Interviewer: A helix on this target, pyridoxamine 5'-phosphate oxidase from a Pseudomonadota bacterium, presents a tryptophan with several acidic residues nearby. A 67-residue minibinder is modelled against it.

The target: MAKASLKSIAKLMKGLDLCMLTTCDGRGVSSSRPMSNNHDVEYDGTSYFFTWKSSRMVKEITKNPNVSLQFSSRSVIGKPLFISITGKAKMTSDRATMEEHYDPELEIWFEDGLDTKGIVMLRVEANHLKYWRGTEEGEYSKAKSKR

The starting binder: SGSGVAVDIDELDEEQRVKIVERAKRMKRERRSANNARFRAHVKLLKIYAEAKGLEELVETAEELLR

Backbone model:
């Protein structure tokens, strides 16, 4: 098992615009849905997603904040890339925080922008990342132990 | 700082879908020559929704928006 830096994995994530978010219900059953993602900014261990407060995923995260994100791609050179991220999610409706991360293309989903009824932002903080690229693999865990 | 959208495609209703499509068409029209990776990511997600729901006209619309 090879150790990797957050920065090196962040470079692999550059340009990946779709991923899956996995949440768990109160019965231990996982569910996943595809998500759009913007990695124009170098990944630093935190992901932000806008959604609606009424969604099932927000209800699940409220009860169980443990989530995962999955990315995959195939390069022109033919080495498939898979990235698995585990972490915790929190919701916020704080206006200043949402303004920091909002962008105009989100209007496709949110007719009134940040004034859209029920808009909420997910903040996903990674605690472990692992990647596979062809026969290469590596992982990164946050240094701070909570147990 | 960048952000994405988390959409539970099973929870979008017809009214939301119609409005989303109309906004996507307007946004594409207003961004004539711009290459917009963020817009394309959102339309790709809409296409996944349309395919999952068997909404063939919406799939075609999403494909047109991605041209």
């Amino acid at each position: 098992m090879a150790k990797a830096s957050l920065k090196s994995i962040a470079k692999l994530m550059k340009g990946l615009d779709l991923c899956m978010l996995t949440t768990c219900d109160g019965r231990g059953v996982s569910s996943s849905r595809p998500m759009s993602n913007n990695h124009d900014v170098e990944y630093d261990g935190t992901s932000y997603f806008f959604t609606w407060k009424s969604s099932r995923m927000v209800k699940e995260i409220t009860k169980n904040p443990n989530v995962s994100l999955q990315f995959s791609s195939r390069s022109v050179i033919g080495k498939p890339l898979f990235i698995s991220i585990t972490g915790k999610a929190k919701m916020t409706s704080d206006r200043a925080t949402m303004e920091e991360h909002y962008d105009p293309e989100l209007e496709i989903w949110f007719e009134d922008g940040l004034d859209t009824k029920g808009i909420v932002m997910l903040r996903v903080e990674a605690n472990h990342l692992k990647y596979w690229r062809g026969t290469e693999e590596g992982e990164y865990s946050k240094a701070k132990s909570k147990r | 700082s960048g952000s994405g959208v988390a959409v539970d495609i099973d929870e979008l209703d017809e009214e939301q879908r119609v409005k989303i499509v109309e906004r996507a068409k307007r946004m594409k029209r207003e961004r004539r020559s711009a290459n917009n990776a963020r817009f394309r990511a959102h339309v790709k997600l809409l296409k996944i929704y349309a395919e999952a729901k068997g909404l063939e006209e919406l799939v075609e619309t999403a494909e047109e928006l991605l041209r």

How do they meet?

Designer: Every structure and outcome here is predicted, and none is measured. The binder's strand pairs with the target's backbone at Ser36, Tyr48 and Phe50, while its helices gather around target Ile108 and that tryptophan, Trp109. Mutated residues are always the binder's, and the partners they touch are the target's. Each design is compared with the best so far, the reference.

Interviewer: Take S3I and I9D. Ser3 touches Tyr48, Phe50 and His101, while Ile9 has no steady partner. What happens?

Designer: Computed binding goes up, and this becomes the reference. Ile3 keeps His101 and pairs backbones with Asn38, while binder Asp8 gains a salt bridge to Arg33. The strand may sit better, though neither mutation is tested alone.

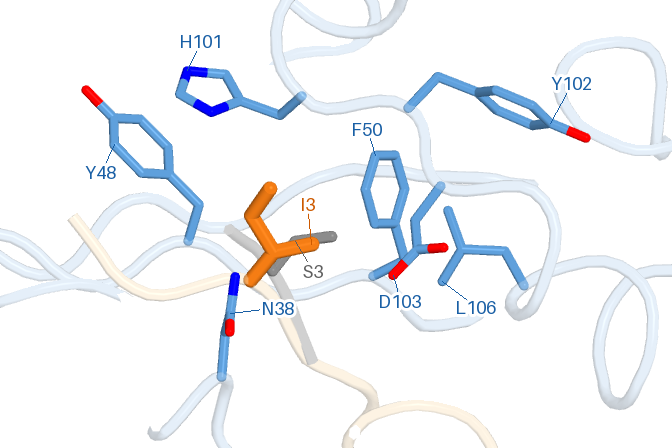
S3I, with the old side chain gray, the new one orange, and target residues including Asn38 and His101 blue. These views use one predicted model apiece and draw its polar contacts as dashes; only those that persist from model to model count as bonds in the text.

Interviewer: And G2R with I48V? Gly2 pairs with Tyr48, and Ile48 grazes Leu18 and Pro34.

Designer: A predicted loss. Arg2 reaches Met13, His39, Val41 and Tyr43, and Val48 rests on Pro34. Binder His42 loses its hydrogen bond to Trp109, so losses elsewhere may outweigh the additions.

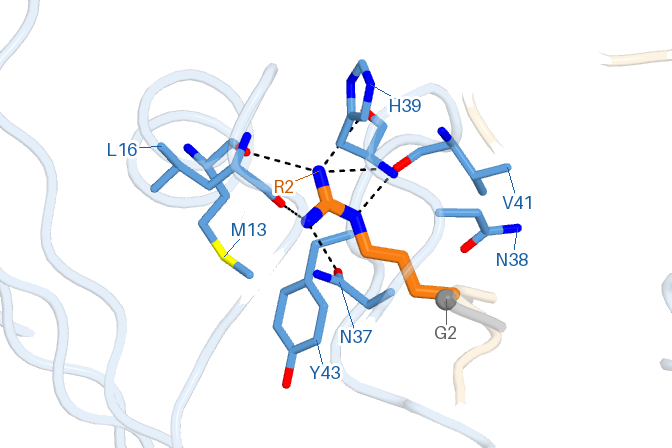
G2R beside target Met13, His39, Val41 and Tyr43.

Interviewer: What about R23Q, A24D, F39L and L45W? Arg23 bridges to Glu111 and, like Ala24 and Phe39, touches Ile108. Leu45 lies against Leu18, Pro34, Met35, Ser36 and Trp109.

Designer: Computed binding drops sharply, and the binder cannot be placed reliably. A charge beside hydrophobic Ile108 or crowding at position 45 could be responsible.

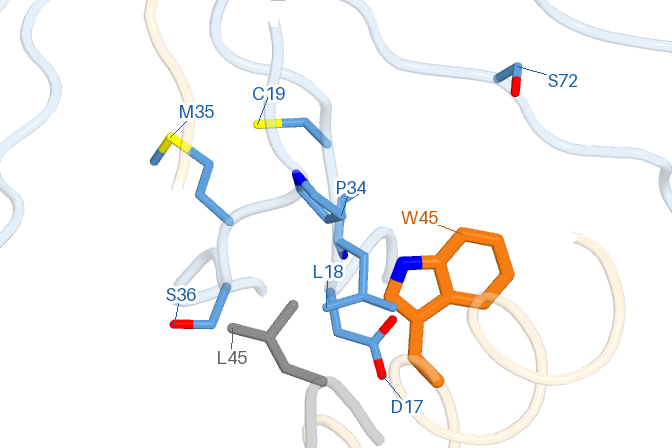
L45W laid onto the reference pose, near target Leu18, Pro34 and Ser36.

Interviewer: Suppose R23K, K44Y and L45Y. Arg23 also hydrogen-bonds to the backbone from Glu107 to Trp109, Lys44 bridges to Asp17, and Leu45 meets Pro34.

Designer: That is expected to hurt. Lys23 bridges to Glu107, Tyr44 leans on Leu18, and Tyr45 bonds to Pro34's backbone. These probably fail to replace arginine's network and the Asp17 bridge.

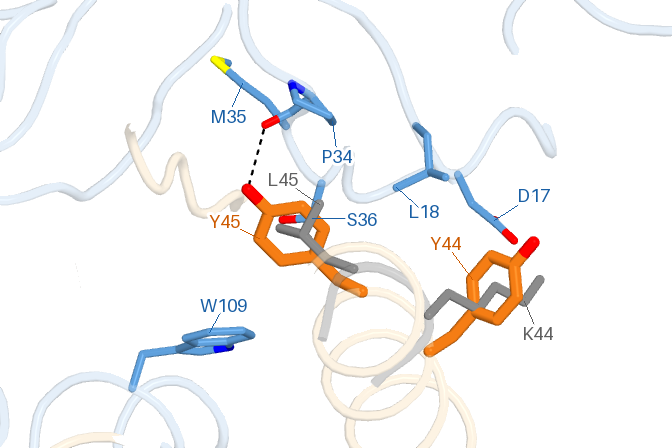
L45Y and K44Y with target Asp17, Leu18, Pro34 and Trp109.

Interviewer: How do I3S, A37P, R38D and L46I fare? Ile3 pairs with Asn38, Ala37 skims His39, Arg38 bridges to Asp40 and Asp103, and Leu46 touches Trp109.

Designer: Computed binding is about level, so the reference stays. Ser3 regains its starting contacts, Pro37 meets His39, and Ile46 adds Ile108. Extra packing may offset placing Asp38 beside like charges.

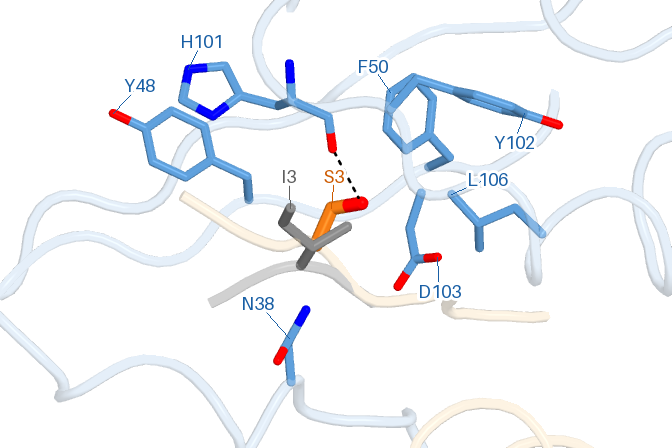
I3S among target Asn38, Tyr48, Phe50 and His101.

Interviewer: Consider V7A, R32E and A34I. Val7 touches Trp109, Arg32 bridges to Glu107, and Ala34 contacts Pro104 and Glu105.

Designer: Computed binding goes down, and the pose shifts. Ile34 rests on Glu105, but Ala7 and Glu32 hold nothing steadily. Losing both hydrophobic contact and a charge pair is a plausible cause.

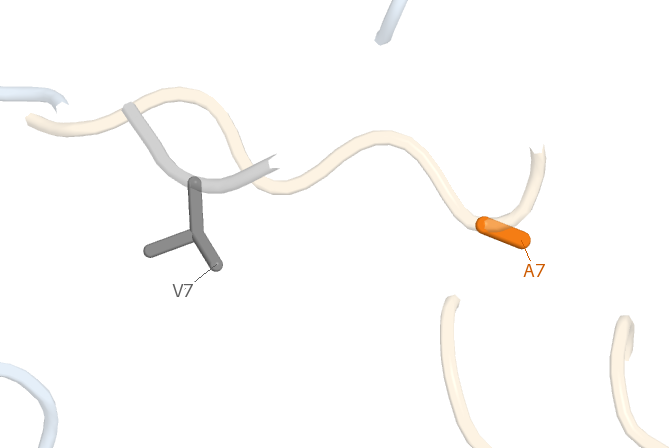
V7A, with the old binder laid onto the new pose and no target residue near enough to draw.

Interviewer: What of D8V, R23K, K44R and L45V? Asp8 holds Arg33 and the backbone of Arg56 and Met57. Arg23 bridges to Glu111, Lys44 to Asp17, and Leu45 spans Pro34 and Trp109.

Designer: A large predicted loss. Val8 only brushes Trp52, Lys23 bridges to Glu107 instead, and Val45 loses Pro34, though Arg44 keeps Asp17. Strand bonds to Ser36 and Phe50 also go, suggesting several anchors loosen together.

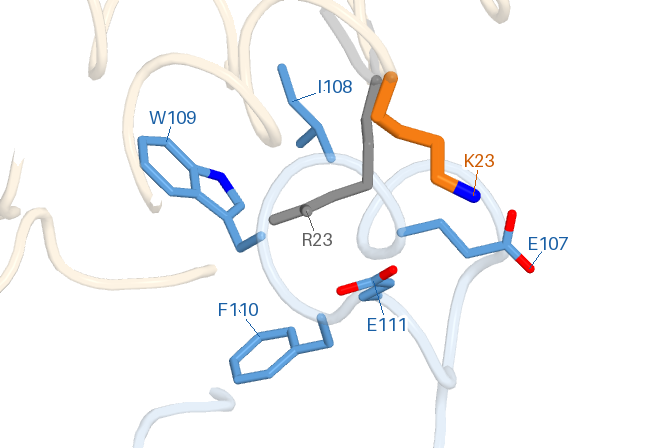
R23K beside target Glu107, Ile108 and Glu111.

Interviewer: And G2R, R17F and N36R? Gly2 has its backbone bond to Tyr48, while Arg17 and Asn36 lack steady partners.

Designer: A predicted gain, and all three carry forward. Arg2 bonds to the backbone of Met13 and Val41 and lies along Tyr43, while Phe17 and Arg36 stay unengaged. Since G2R also appears in a losing design, its companions seem to matter.

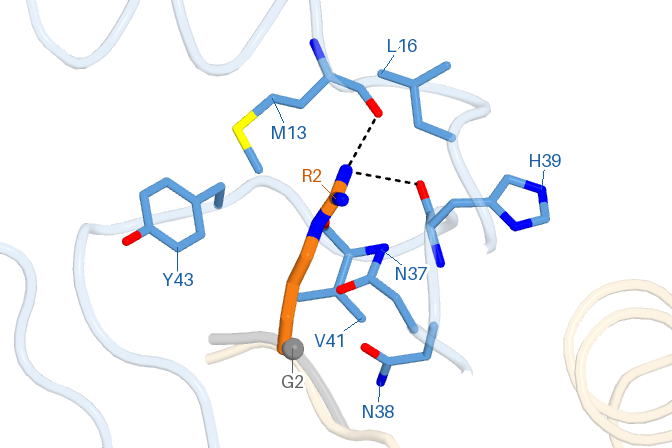
G2R with target Met13, Asn37, Val41 and Tyr43.

Interviewer: Then R2P and E11D? Arg2 has those contacts, and Glu11 touches Trp52 and Ser55 and bonds to Ser54.

Designer: The prediction hardly moves, and the reference stands. Pro2 keeps Tyr43 and the Tyr48 pairing, and Asp11 keeps Trp52 and Ser55. Arginine's longer reach therefore looks dispensable.

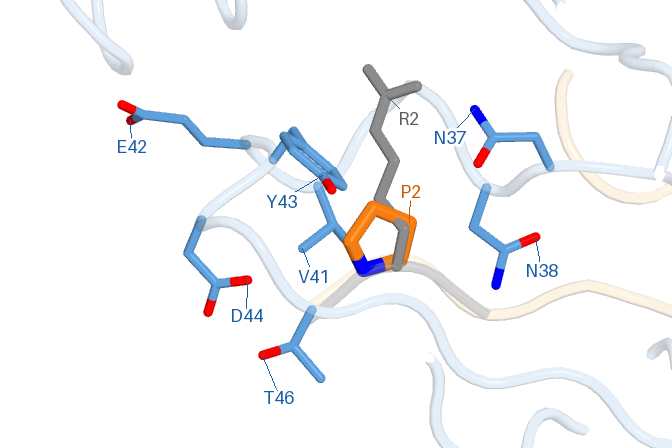
R2P near target Asn37, Val41 and Tyr43.

Interviewer: What if R2P comes with I3S, G4P and M27F? Arg2 pairs with Tyr48, Ile3 with Asn38, and Gly4 with Tyr48 and Phe50. Met27 touches Glu105 and Ile108.

Designer: Computed binding falls steeply. Pro2 and Pro4 both lose Tyr48, Ser3 pairs with His101 instead, and Phe27 adds Pro104. Proline has no amide hydrogen to donate, so Pro4 probably disrupts the strand pairing.

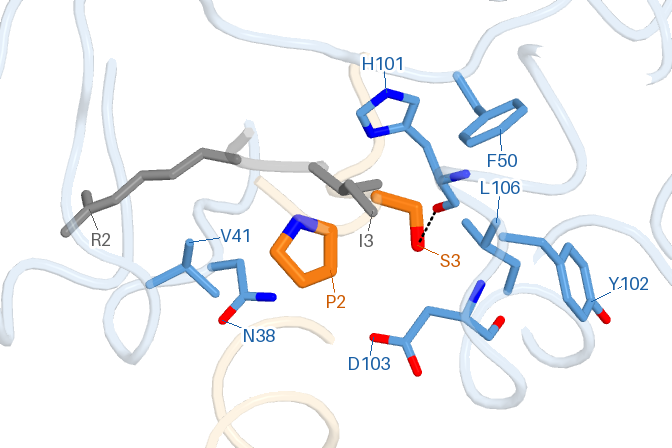
R2P and I3S, with the old binder laid onto the new pose, near target Asn38, Phe50 and His101.

Interviewer: How about R2W and V5Y? Arg2 reaches Met13 and Val41, while Val5 pairs with Ser36 and touches Trp109 and Phe110.

Designer: The pair is expected to hurt. Trp2 adds Phe71, and Tyr5 adds Leu106 and a bond to Trp52. Binder Ser1 loses Asp44 and binder Asp10 loses Arg56, so fitting the rings may cost contacts elsewhere.

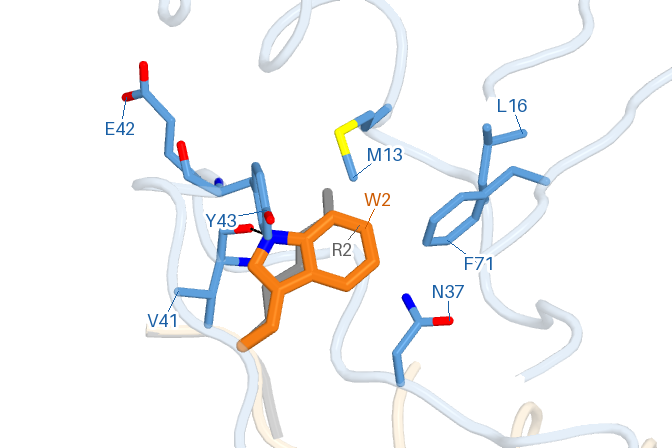
R2W among target Met13, Tyr43 and Phe71.

Interviewer: Take D8E, A24I, A34L and I48V. Asp8 bridges to Arg33 and Arg56, Ala24 touches Ile108, Ala34 bonds to Glu105, and Ile48 grazes Pro34.

Designer: Computed binding goes down. Glu8 keeps Arg33 but loses Arg56, Leu34 loses the Glu105 bond, and Ile24 and Val48 keep the same partners. Glutamate may be too long for aspartate's niche.

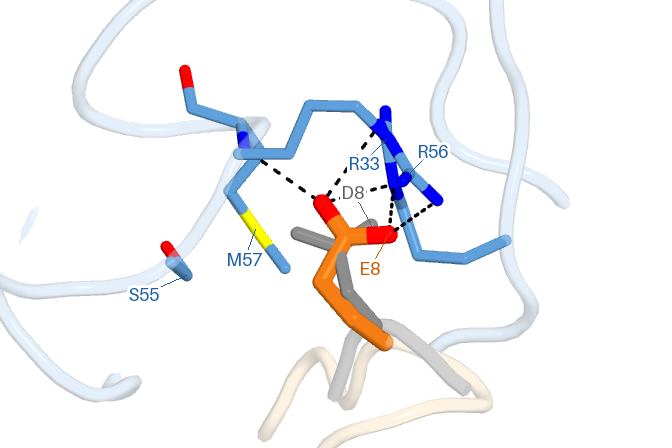
D8E with target Arg33, Arg56 and Met57.

Interviewer: And A6Y with Y49E? Ala6 pairs with Phe50 and sits against Met35 and Met57, and Tyr49 rests on Pro34.

Designer: They bring a predicted loss. Tyr6 adds Arg33 and Ser55, but Glu49 scarcely reaches Pro34, and binder Val7 loses Trp52. Crowding along the strand or poorer cover of Pro34 could explain it.

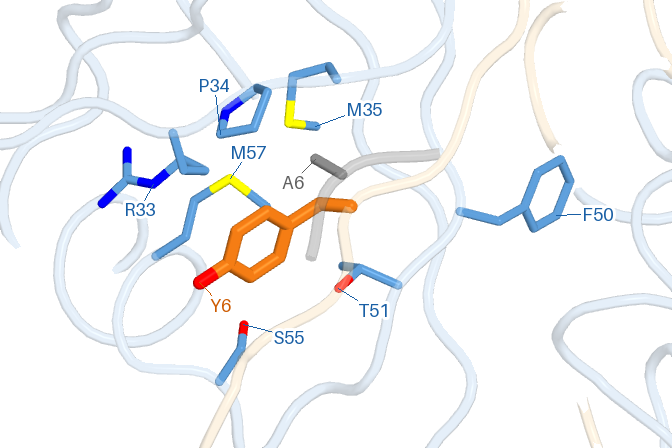
A6Y beside target Arg33, Met35 and Met57.

Interviewer: What follows from S1M, E11L and F39L? Ser1 bonds to Asp44, Glu11 to Ser54, and Phe39 touches Ile108.

Designer: Lower computed binding. Met1 bonds through its backbone to Glu42 and Asp44, Leu39 keeps Ile108, and Leu11 loses Ser54. Giving up polar side chains may be the cost.

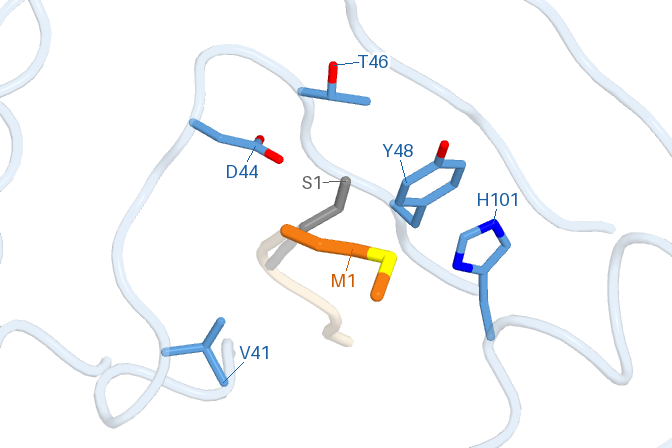
S1M near target Asp44, Tyr48 and His101.

Interviewer: Consider R2L, A6I and N35Y. Arg2 bonds to Met13 and Val41, Ala6 meets Met35 and Met57, and Asn35 bonds to Asp40 and Glu105.

Designer: These are expected to hurt. Leu2 keeps Tyr43 and Ile6 adds Leu21, Arg33 and Phe49, but Tyr35 loses asparagine's bonds. The added packing apparently does not repay the lost polar contacts.

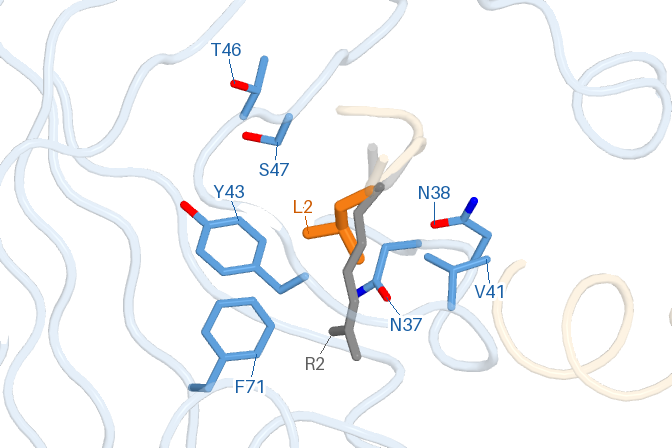
R2L with target Asn37, Tyr43 and Ser47.

Interviewer: What about I3Q, D9H, F39Y and L45K? Ile3 touches Phe50 and His101, Asp9 skims Arg56, Phe39 meets Ile108, and Leu45 sits against Pro34 and Trp109.

Designer: A predicted loss. Gln3 bonds to His101 and Asp103, His9 has no steady partner, and Tyr39 and Lys45 keep the old neighbors. Lysine's charge probably suits that hydrophobic patch poorly.

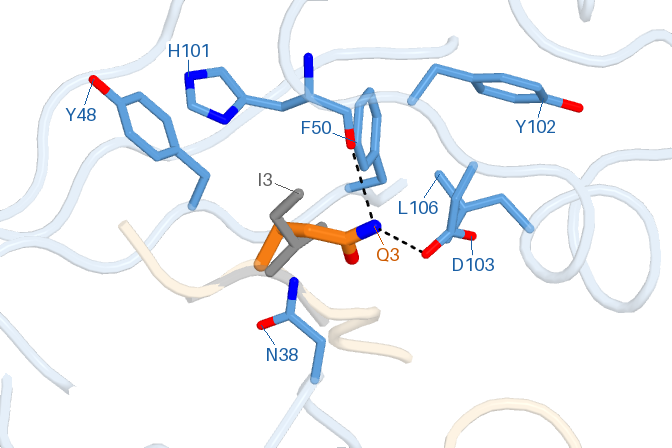
I3Q among target Asn38, His101 and Asp103.

Interviewer: And E11Q, V21A, H42L and I48V? Glu11 bonds to Ser54, Val21 has no steady partner, His42 bonds to Ser36 and Trp109, and Ile48 grazes Pro34.

Designer: Computed binding goes up, making this the reference. Leu42 nestles against Glu105, Leu106 and Trp109, Gln11 keeps Ser54, Val48 settles on Pro34, and Ala21 stays unengaged. Leucine may suit the tryptophan's surroundings better, but its share is not isolated.

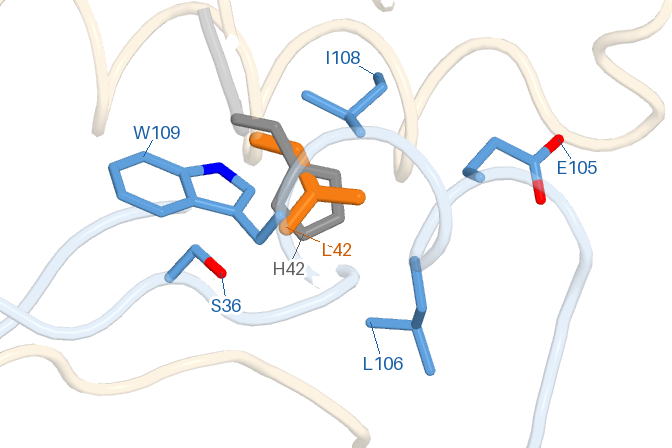
H42L beside target Ser36, Leu106 and Trp109.

Interviewer: Suppose A6G, D8I and V48M. Ala6 touches Met35, Phe49 and Met57, Asp8 holds Arg33, Arg56 and Met57, and Val48 meets Pro34.

Designer: That is expected to hurt badly. Gly6 keeps only the Phe50 pairing, Ile8 merely leans on Arg33, and Met48 adds Leu18. Losing alanine's packing and aspartate's polar network likely loosens the strand's end.

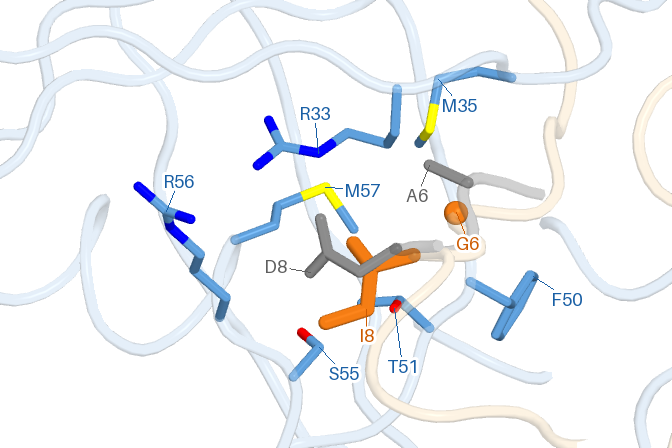
A6G and D8I with target Arg33, Met35, Arg56 and Met57.

Interviewer: How do I3T, I20W, R32T and L45F fare? Ile3 touches Phe50 and His101, Ile20 covers Ile108 and Trp109, Arg32 bridges to Glu107, and Leu45 meets Pro34 and Trp109.

Designer: The predicted loss is large. Thr3 adds a bond to His101, Trp20 one to Trp109, and Phe45 reaches Leu18 and Met35, while Thr32 loses Glu107. That lost bridge and the added bulk may contribute, but the contacts do not explain so steep a fall.

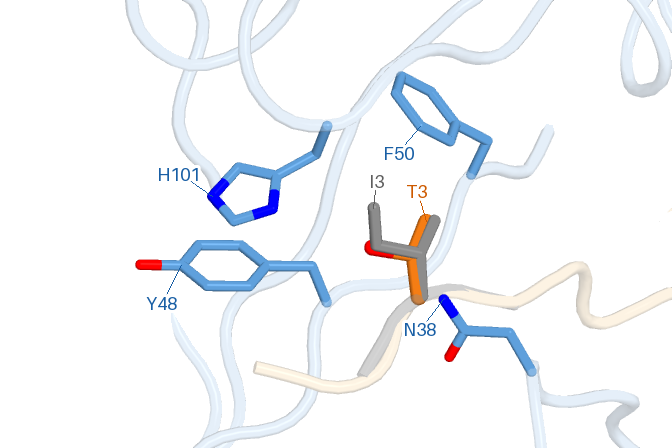
I3T near target Asn38, Phe50 and His101.

Interviewer: Which design is best overall?

Designer: The one carrying G2R, S3I, I9D, E11Q, R17F, V21A, N36R, H42L and I48V. It shows a large predicted gain over the start, with a confidently modelled interface.

Its sequence: SRIGVAVDDDQLDEEQFVKIAERAKRMKRERRSANRARFRALVKLLKVYAEAKGLEELVETAEELLR

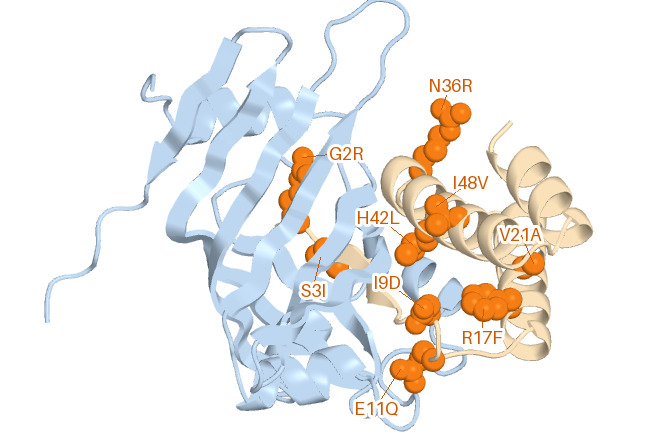
The whole final complex, target pale blue and binder pale orange, with side chains that differ from the start as orange spheres.

Interviewer: So what does this target want from a binder?

Designer: The predictions favor a strand paired with target Ser36, Asn38, Tyr48 and Phe50, carrying Ile3, Gly4 and compact Val5, Ala6 and Val7. Binder Asp8 then meets target Arg33 and the nearby backbone. Position 2 can accept arginine or proline, depending on context.

Around target Ile108 and Trp109, they favor medium-sized hydrophobic side chains such as binder Ile20, Leu42 and Leu45. At the rim, binder Arg23, Arg32 and Lys44 answer target Glu111, Glu107 and Asp17.

The mutations come in groups, so each preference is an inference. Still, the predictions argue against proline at binder position 4, resizing Ala6, replacing Asp8 or Arg23, and putting a ring, a charge or a shorter side chain in place of Leu45.